Interface mutations in a minibinder designed against the thioesterase YigI

The starting design is a 68-residue minibinder that lays its first helix across a largely helical site on YigI, a medium/long-chain acyl-CoA thioesterase from Desulfosarcina. All structures and outcomes here are computed predictions, not assay measurements.

Target sequence: MMDAEKRAARGFYTLLRELYADRLPFNRVLGISVTSVDADGATMAFSMREDLIGNVFHRILHGGVISAVLDAVGGLTASASLVERAAGLPEEKVRQMFARVGTIDLRVDYLRPGRGDGFTAGGRIMRSGRKVAVVRMEMHNTADLLVAVGTGTYMVG

Starting design: SENMTPEEKQALLRFLLVKALFFGDYEPFLKEVARQGGGFSPADAEKVLALPEEERAKASQKIYRAAQ

Predicted complex (target, then binder):
């Protein structure tokens, strides 16, 4: 017998990947892709581009780009934490639940210049409450150098 | 696939409906209802696709409930 709960969860994770990579316009502007998403967290990747440079003298990511990508992976992580709740809901309620996810607060510490051809961002749940999820995020370049860390608070209820 | 259990067919329809409600992409849902049979035709799908967005959403949810 197929585990219907696991099948539903895979479907919702697929939906979330499409939403965050393809359907959110600003995430398309950033050029992010979703490399993983599950109940424990998410990861994203993107490449350096001229449009993302914040310091033209040193070819370094704009600090706002770092913040935006950390917020994106934070929102995806918070949304993924809701997947188990979605299994028993009517379909319009599922849409409404994911549509309500929004950033309440974002703190970013910029630890090193964002140098490199590519970057990865990861998020993991720190606390998952009825109304609010707290997510820790990190960004590395492809040489595994830690560029930034963040903590985000997301409305989920 | 044509070898899907009733539970798998229901799960596929549910996923396609939720995706339609999220993104406005109703055609995959409606085509799958028609493919699964039960009296809903491709012509019925065309009629639903021609509706304004709000009516399309309501009709699609009714179609899903009827397919259960």
């Amino acid at each position: 017998m197929m585990d219907a709960e696991k099948r539903a969860a895979r479907g919702f994770y697929t939906l979330l990947r499409e939403l965050y990579a393809d359907r959110l316009p600003f995430n398309r502007v950033l050029g992010i892709s979703v490399t993983s998403v599950d109940a424990d967290g998410a990861t994203m990747a993107f490449s350096m581009r001229e449009d993302l440079i914040g310091n033209v003298f040193h070819r370094i990511l704009h600090g706002g780009v770092i913040s935006a990508v950390l917020d994106a992976v934070g929102g995806l992580t918070a949304s993924a934490s809701l997947v188990e709740r979605a299994a028993g809901l009517p379909e319009e309620k599922v849409r409404q639940m994911f549509a309500r996810v929004g950033t309440i607060d974002l703190r970013v510490d910029y630890l090193r210049p964002g140098r490199g051809d590519g970057f990865t961002a990861g998020g993991r749940i720190m606390r998952s409450g009825r109304k609010v999820a707290v997510v820790r995020m990190e960004m590395h370049n492809t040489a595994d150098l830690l560029v930034a860390v963040g903590t985000g608070t997301y409305m989920v209820g | 696939s044509e070898n899907m259990t009733p539970e798998e067919k229901q799960a596929l329809l549910r996923f396609l409906l939720v995706k339609a409600l999220f993104f406005g992409d109703y055609e995959p849902f409606l085509k799958e209802v028609a493919r699964q049979g039960g009296g809903f035709s491709p012509a019925d799908a065309e009629k639903v696709l021609a509706l304004p967005e709000e009516e399309r959403a309501k009709a699609s949810q009714k179609i899903y409930r009827a397919a259960q």

Binder Phe15, Val18, Phe22 and Phe23 cover a nonpolar strip formed by target Gly11, Phe12, Leu15, Leu19 and Phe98. Around it, binder Glu8, Arg14 and Lys19 form salt bridges with target Arg7, Glu91 and Glu18, respectively. Each candidate adds binder mutations to the reference, the best design so far, and is compared with it.

The first candidate, Leu21Lys with Phe23Trp, comes out far behind in the prediction. Binder Leu21 originally rests on target Glu91, and binder Phe23 on target Leu15, Glu18, Leu19 and Arg23. The candidate cannot be placed reliably, so no contacts show whether the new charge or the larger ring is responsible.

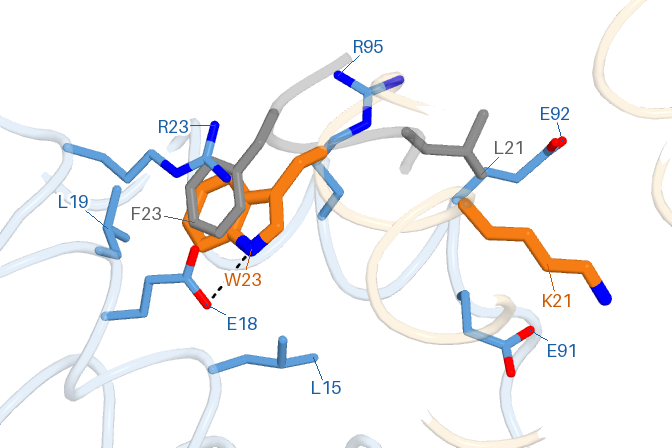
Leu21Lys and Phe23Trp near target Leu15, Arg23 and Glu91, with old side chains gray, new ones orange and target residues blue. Only one of the repeated predictions is pictured each time, with dashes for its possible hydrogen bonds; the text follows the consensus of the predictions, so the two can differ.

Val18Ile with Lys19Arg comes out ahead. The larger isoleucine keeps valine's contacts with target Phe12 and Glu91 and also reaches Val94. Arginine preserves the salt bridge to target Glu18 and adds packing on Leu15, despite approaching the target's positive Arg23. Binder Leu21 also gains target Arg95. Fuller packing plausibly explains the gain, and both mutations enter the reference.

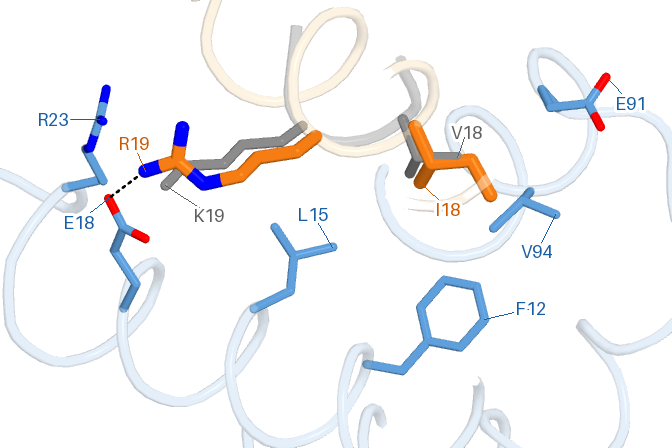
Val18Ile and Lys19Arg with target Phe12, Leu15, Glu18 and Val94.

Pairing Leu21Glu with Asp25Glu puts the design behind. Leucine lies against target Glu91 and Arg95, whereas glutamate only grazes them and Glu92, perhaps disfavored by its acidic neighbors. Binder Glu25 reaches target Arg23 for a salt bridge where aspartate has no steady contact, and binder Tyr64 gains a hydrogen bond to target Glu91, but these apparently do not compensate.

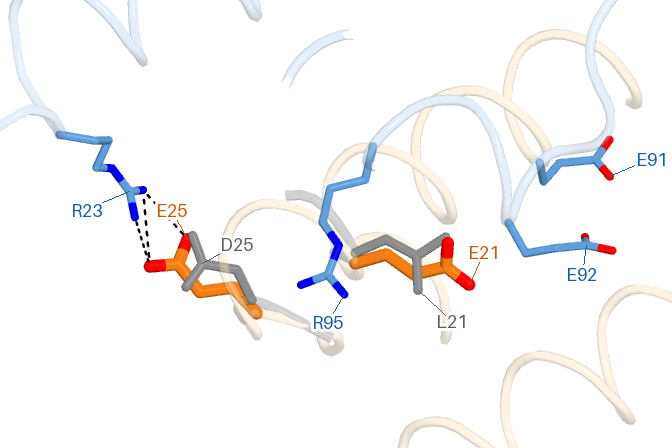
Leu21Glu and Asp25Glu with target Arg23, Glu91, Glu92 and Arg95.

With Glu7Lys and Phe23Tyr, the candidate falls behind in the prediction. Binder position 7 goes from no steady contact to merely brushing target Ala4. Tyrosine still lies on target Glu18 and Arg23, but trades packing on Leu15 and Leu19 for hydrogen bonds to their backbone. A hydroxyl may suit this leucine patch poorly.

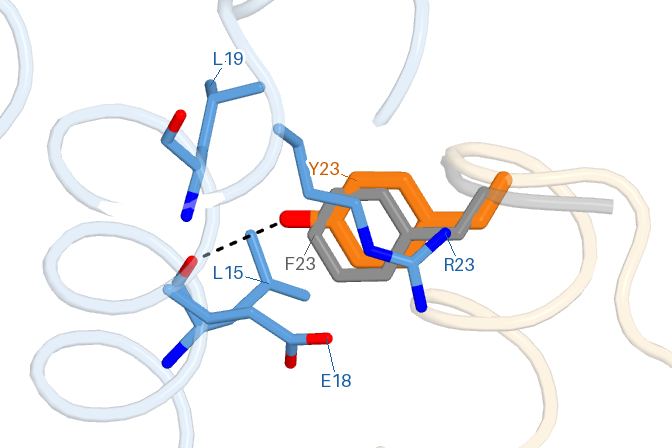
Phe23Tyr with target Leu15, Glu18, Leu19 and Arg23.

Arg14Met plus Ile18Leu lands far behind. Binder Arg14 hydrogen-bonds to the backbone of target Ala86 and Leu89 and pairs with Glu91, while methionine only packs against target Phe12 and Glu91. Binder position 18 exchanges target Glu91 for Arg95, and binder Leu21 also leaves Glu91. Losing arginine's polar anchor is the likeliest cost.

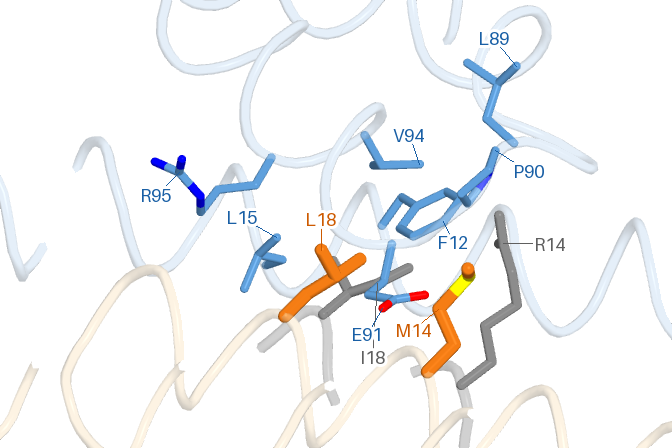
Arg14Met and Ile18Leu with target Phe12, Leu89, Glu91 and Val94.

Ile18Leu, now combined with Phe22Met, comes out ahead in the prediction. Leucine retains target Phe12, Glu91 and Val94 and adds Leu15. Methionine keeps target Leu15 and Arg95 but gives up Phe98. Binder Ala11 and Phe15 gain target Arg7 and Thr14, respectively, while binder Arg14 loses its bond to target Ala86. A flexible chain replacing a rigid ring may let the helix settle better. Both mutations are carried forward.

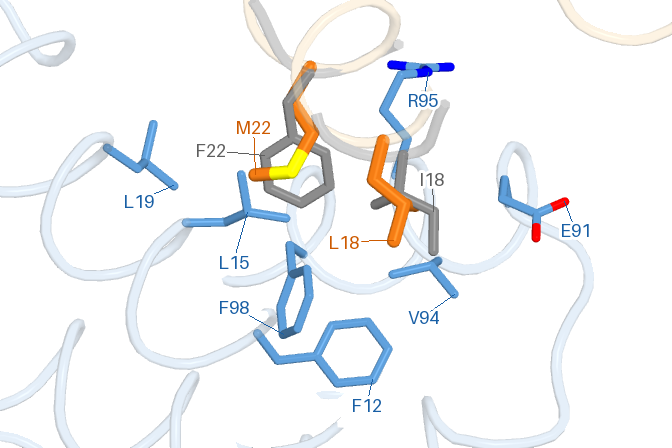
Ile18Leu and Phe22Met with target Phe12, Leu15, Arg95 and Phe98.

Glu8Leu and Arg19Gln leave the candidate far behind. Neither new side chain holds a steady contact, the binder shifts position, and its Ala11 leaves target Arg7. Binder Glu8 only skims that arginine in the reference, so the greater loss is probably binder Arg19, with its salt bridge to target Glu18 and packing on Leu15.

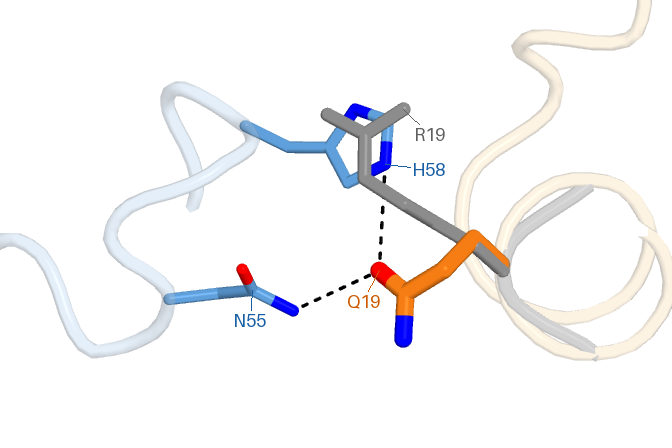
Arg19Gln with target Asn55 and His58, the old binder overlaid on the new pose.

For Leu18Tyr with Arg19Tyr, the prediction puts the design far behind, and no dependable pose emerges. Tyrosine may be too bulky for leucine's place among target Phe12, Leu15 and Val94, and it cannot replace arginine's charge beside target Glu18.

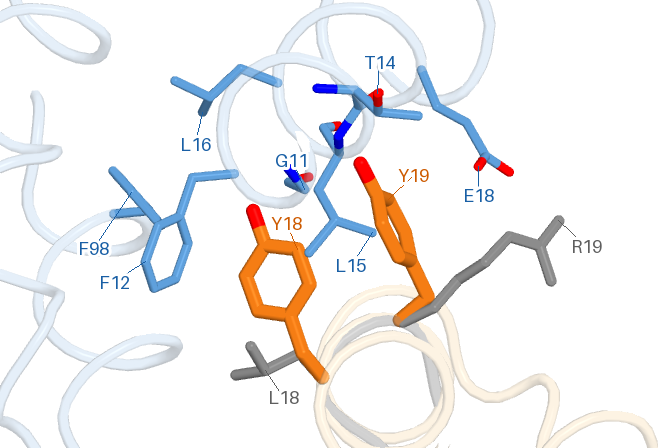
Leu18Tyr and Arg19Tyr overlaid on the earlier pose, with target Phe12, Leu15 and Glu18.

Phe23Trp with Tyr64Lys comes out behind. Tryptophan keeps phenylalanine's packing on target Glu18, Leu19 and Arg23 and adds a hydrogen bond to Glu18, while lysine adds a salt bridge to the existing contact with target Glu91. However, binder Met22 loses target Leu15, and binder Ala11 loses target Arg7. Disturbed packing may outweigh the polar gains, though the contacts give no clear explanation.

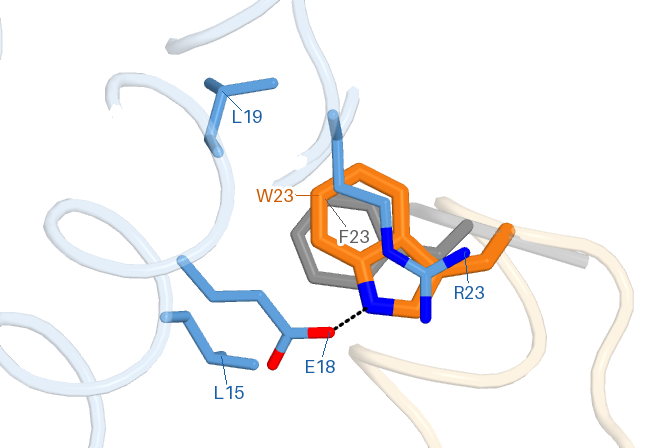
Phe23Trp with target Leu15, Glu18, Leu19 and Arg23.

Phe15Met with Leu18Ile moves ahead in the prediction. Methionine stays over target Gly11 and exchanges Thr14 and Leu15 for Phe12, while isoleucine releases Leu15 and keeps its other partners. Binder Phe23 regains target Leu15, and binder Arg14 recovers its bond to target Ala86, although binder Asp25 nears the like-charged target Glu18. The benefit may lie in how the whole helix sits. This candidate becomes the reference.

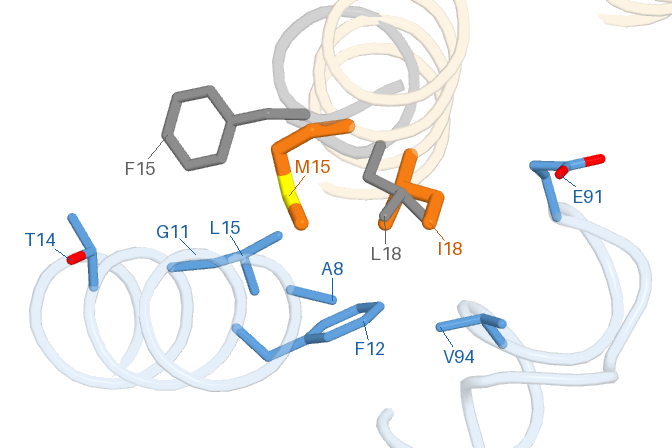
Phe15Met and Leu18Ile with target Gly11, Phe12, Leu15 and Val94.

The candidate carrying Met15Val and Met22Trp falls behind. The shorter valine keeps target Gly11 but loses Phe12. Tryptophan adds target Phe12, Leu16 and Leu19 to methionine's partners, Leu15, Arg95 and Phe98. Yet binder Leu21 leaves target Arg95, and binder Asp25 loses a salt bridge to target Arg23, suggesting that central bulk can cost contacts nearby.

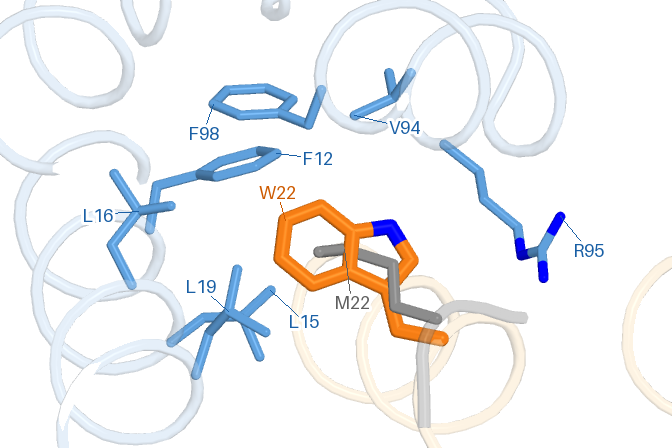
Met22Trp with target Phe12, Leu15, Leu16, Leu19 and Phe98.

Leu17Tyr together with Ile18Gln comes out far behind, with no trustworthy placement. In the reference, both positions touch target Glu91, and the isoleucine also meets Phe12 and Val94. Burying a polar amide against those nonpolar residues is plausibly costly, but the tyrosine may contribute too.

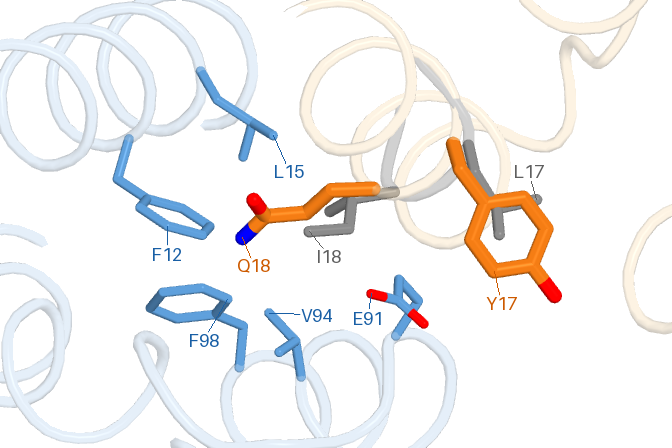
Leu17Tyr and Ile18Gln overlaid on the earlier pose, with target Phe12, Glu91 and Val94.

Met15Asn and Arg19His put the design far behind in the prediction, and its pose is uncertain. Asparagine is probably too short and polar to replace methionine over target Gly11 and Phe12, and histidine, usually neutral, is a poor substitute in the salt bridge to target Glu18.

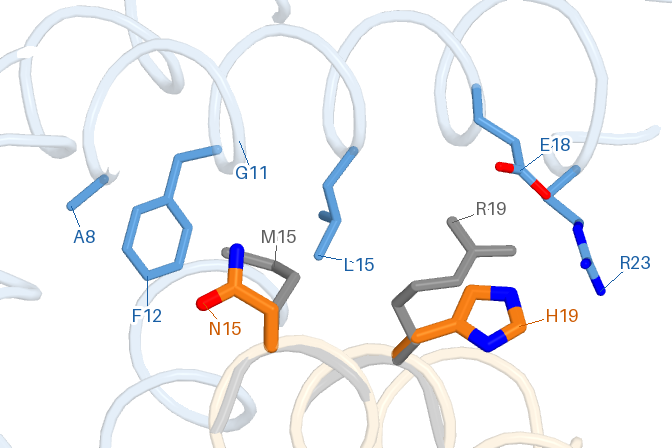
Met15Asn and Arg19His overlaid on the earlier pose, with target Gly11, Phe12 and Glu18.

With Ile18Leu and Asp25Gln, the candidate trails far behind. Leucine touches the same target residues as isoleucine. Glutamine removes a negative charge near target Glu18, but reduces the salt bridge with target Arg23 to a glancing contact. That loss may matter, although it hardly explains so large a drop.

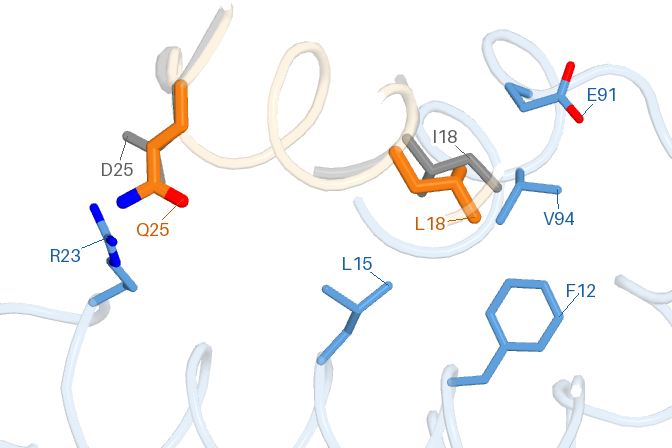
Ile18Leu and Asp25Gln with target Phe12, Arg23, Glu91 and Val94.

Leu21Val plus Phe23Val comes out far behind. Binder position 21 loses target Glu91 and Glu92, keeping only Arg95, and position 23 loses target Leu15, Glu18 and Leu19, keeping only Arg23. Binder Arg14 also loses its salt bridge to target Glu91. The valines appear too short to cover this surface.

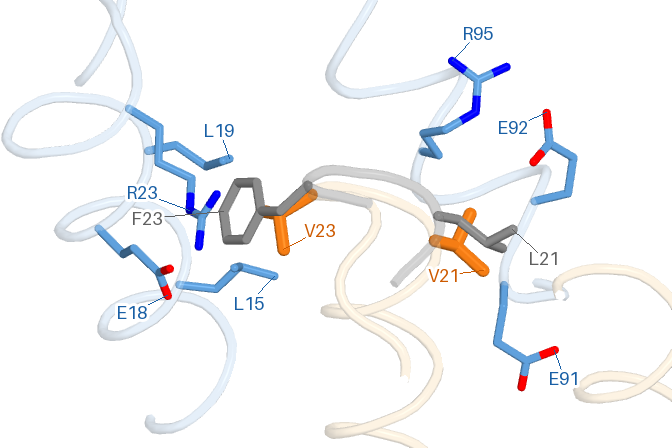
Leu21Val and Phe23Val with target Leu15, Leu19, Arg23, Glu91 and Arg95.

Combining Met15Trp with Met22Tyr sends the design far behind, without a reliable pose. Rigid rings may fit poorly where the flexible methionines lie, one over target Gly11 and Phe12 and the other among Leu15, Arg95 and Phe98.

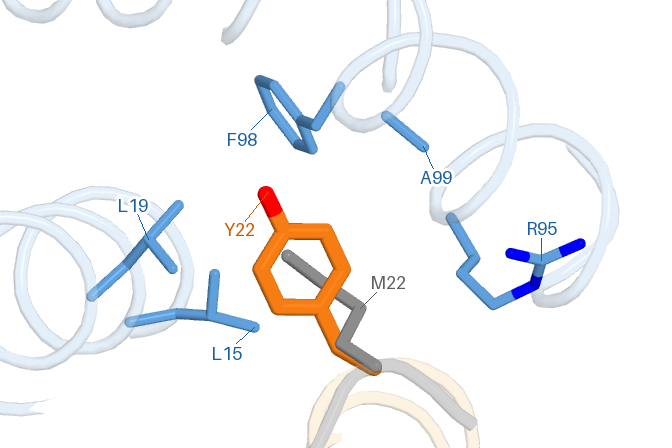
Met22Tyr with target Leu15, Leu19, Arg95 and Phe98.

Leu17His with Met22Tyr is also far behind in the prediction and cannot be placed with confidence. The recurring tyrosine suggests that its hydroxyl is unwelcome near target Leu15 and Phe98. It is not tested alone, however, and replacing the leucine against target Glu91 may also hurt.

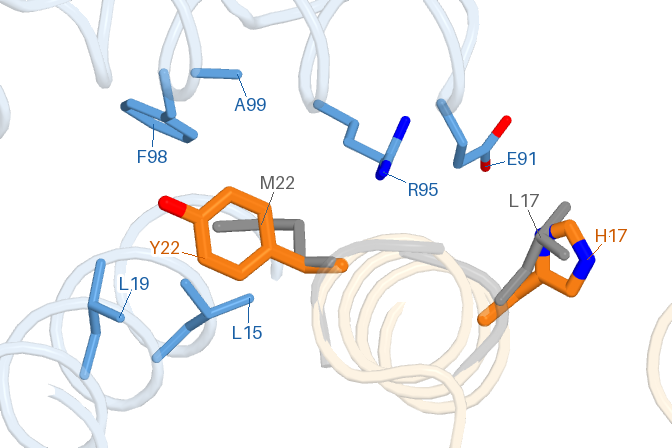
Leu17His and Met22Tyr with target Leu15, Glu91, Arg95 and Phe98.

Arg19Glu with Met22Asp comes out far behind, its position on the target unresolved. In the reference arrangement, glutamate would likely repel target Glu18, arginine's partner, and aspartate would bring a charge to methionine's nonpolar site beside target Leu15 and Phe98.

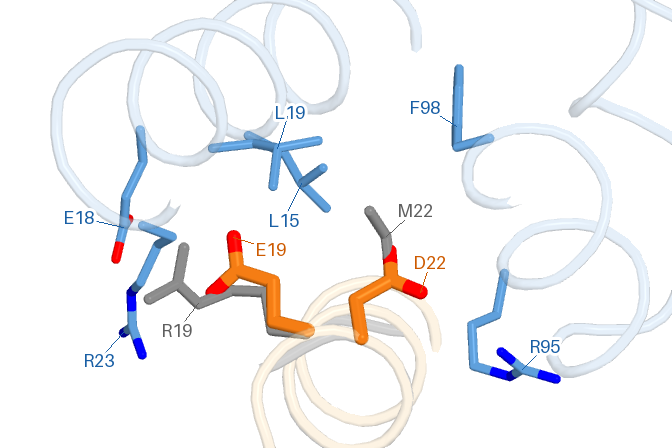
Arg19Glu and Met22Asp overlaid on the earlier pose, with target Leu15, Glu18 and Phe98.

The best design overall carries Phe15Met, Val18Ile, Lys19Arg and Phe22Met. It comes out far ahead of the starting design, with a confidently predicted interface.

Final design: SENMTPEEKQALLRMLLIRALMFGDYEPFLKEVARQGGGFSPADAEKVLALPEEERAKASQKIYRAAQ

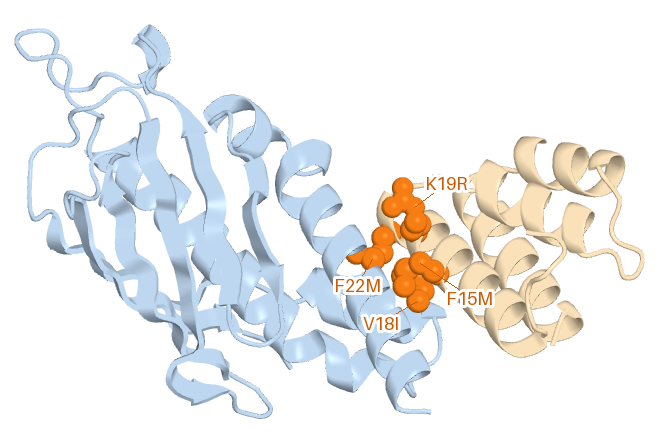
The final complex, with the target pale blue, the binder pale orange and side chains that differ from the start as orange spheres.

Against this target, the predictions favor a helix with a nonpolar center and complementary charges at its edges, although paired mutations make each preference an inference. The center suits methionine at binder position 15 over target Gly11 and Phe12, isoleucine or leucine at 18 against target Phe12 and Val94, methionine at 22 beside target Leu15 and Phe98, and phenylalanine at 23 over target Leu15 and Leu19. Binder Leu17, Leu21 and Tyr64 pack around target Glu91.

At the edges, the predictions favor binder Arg14 for target Glu91 and the backbone of Ala86 and Leu89, binder Arg19 for target Glu18, and binder Asp25 for target Arg23. They disfavor designs that remove these charges, put polar groups in the nonpolar center, shorten positions 21 and 23, or introduce tyrosine or tryptophan along the contact face, even when the larger ring adds contacts.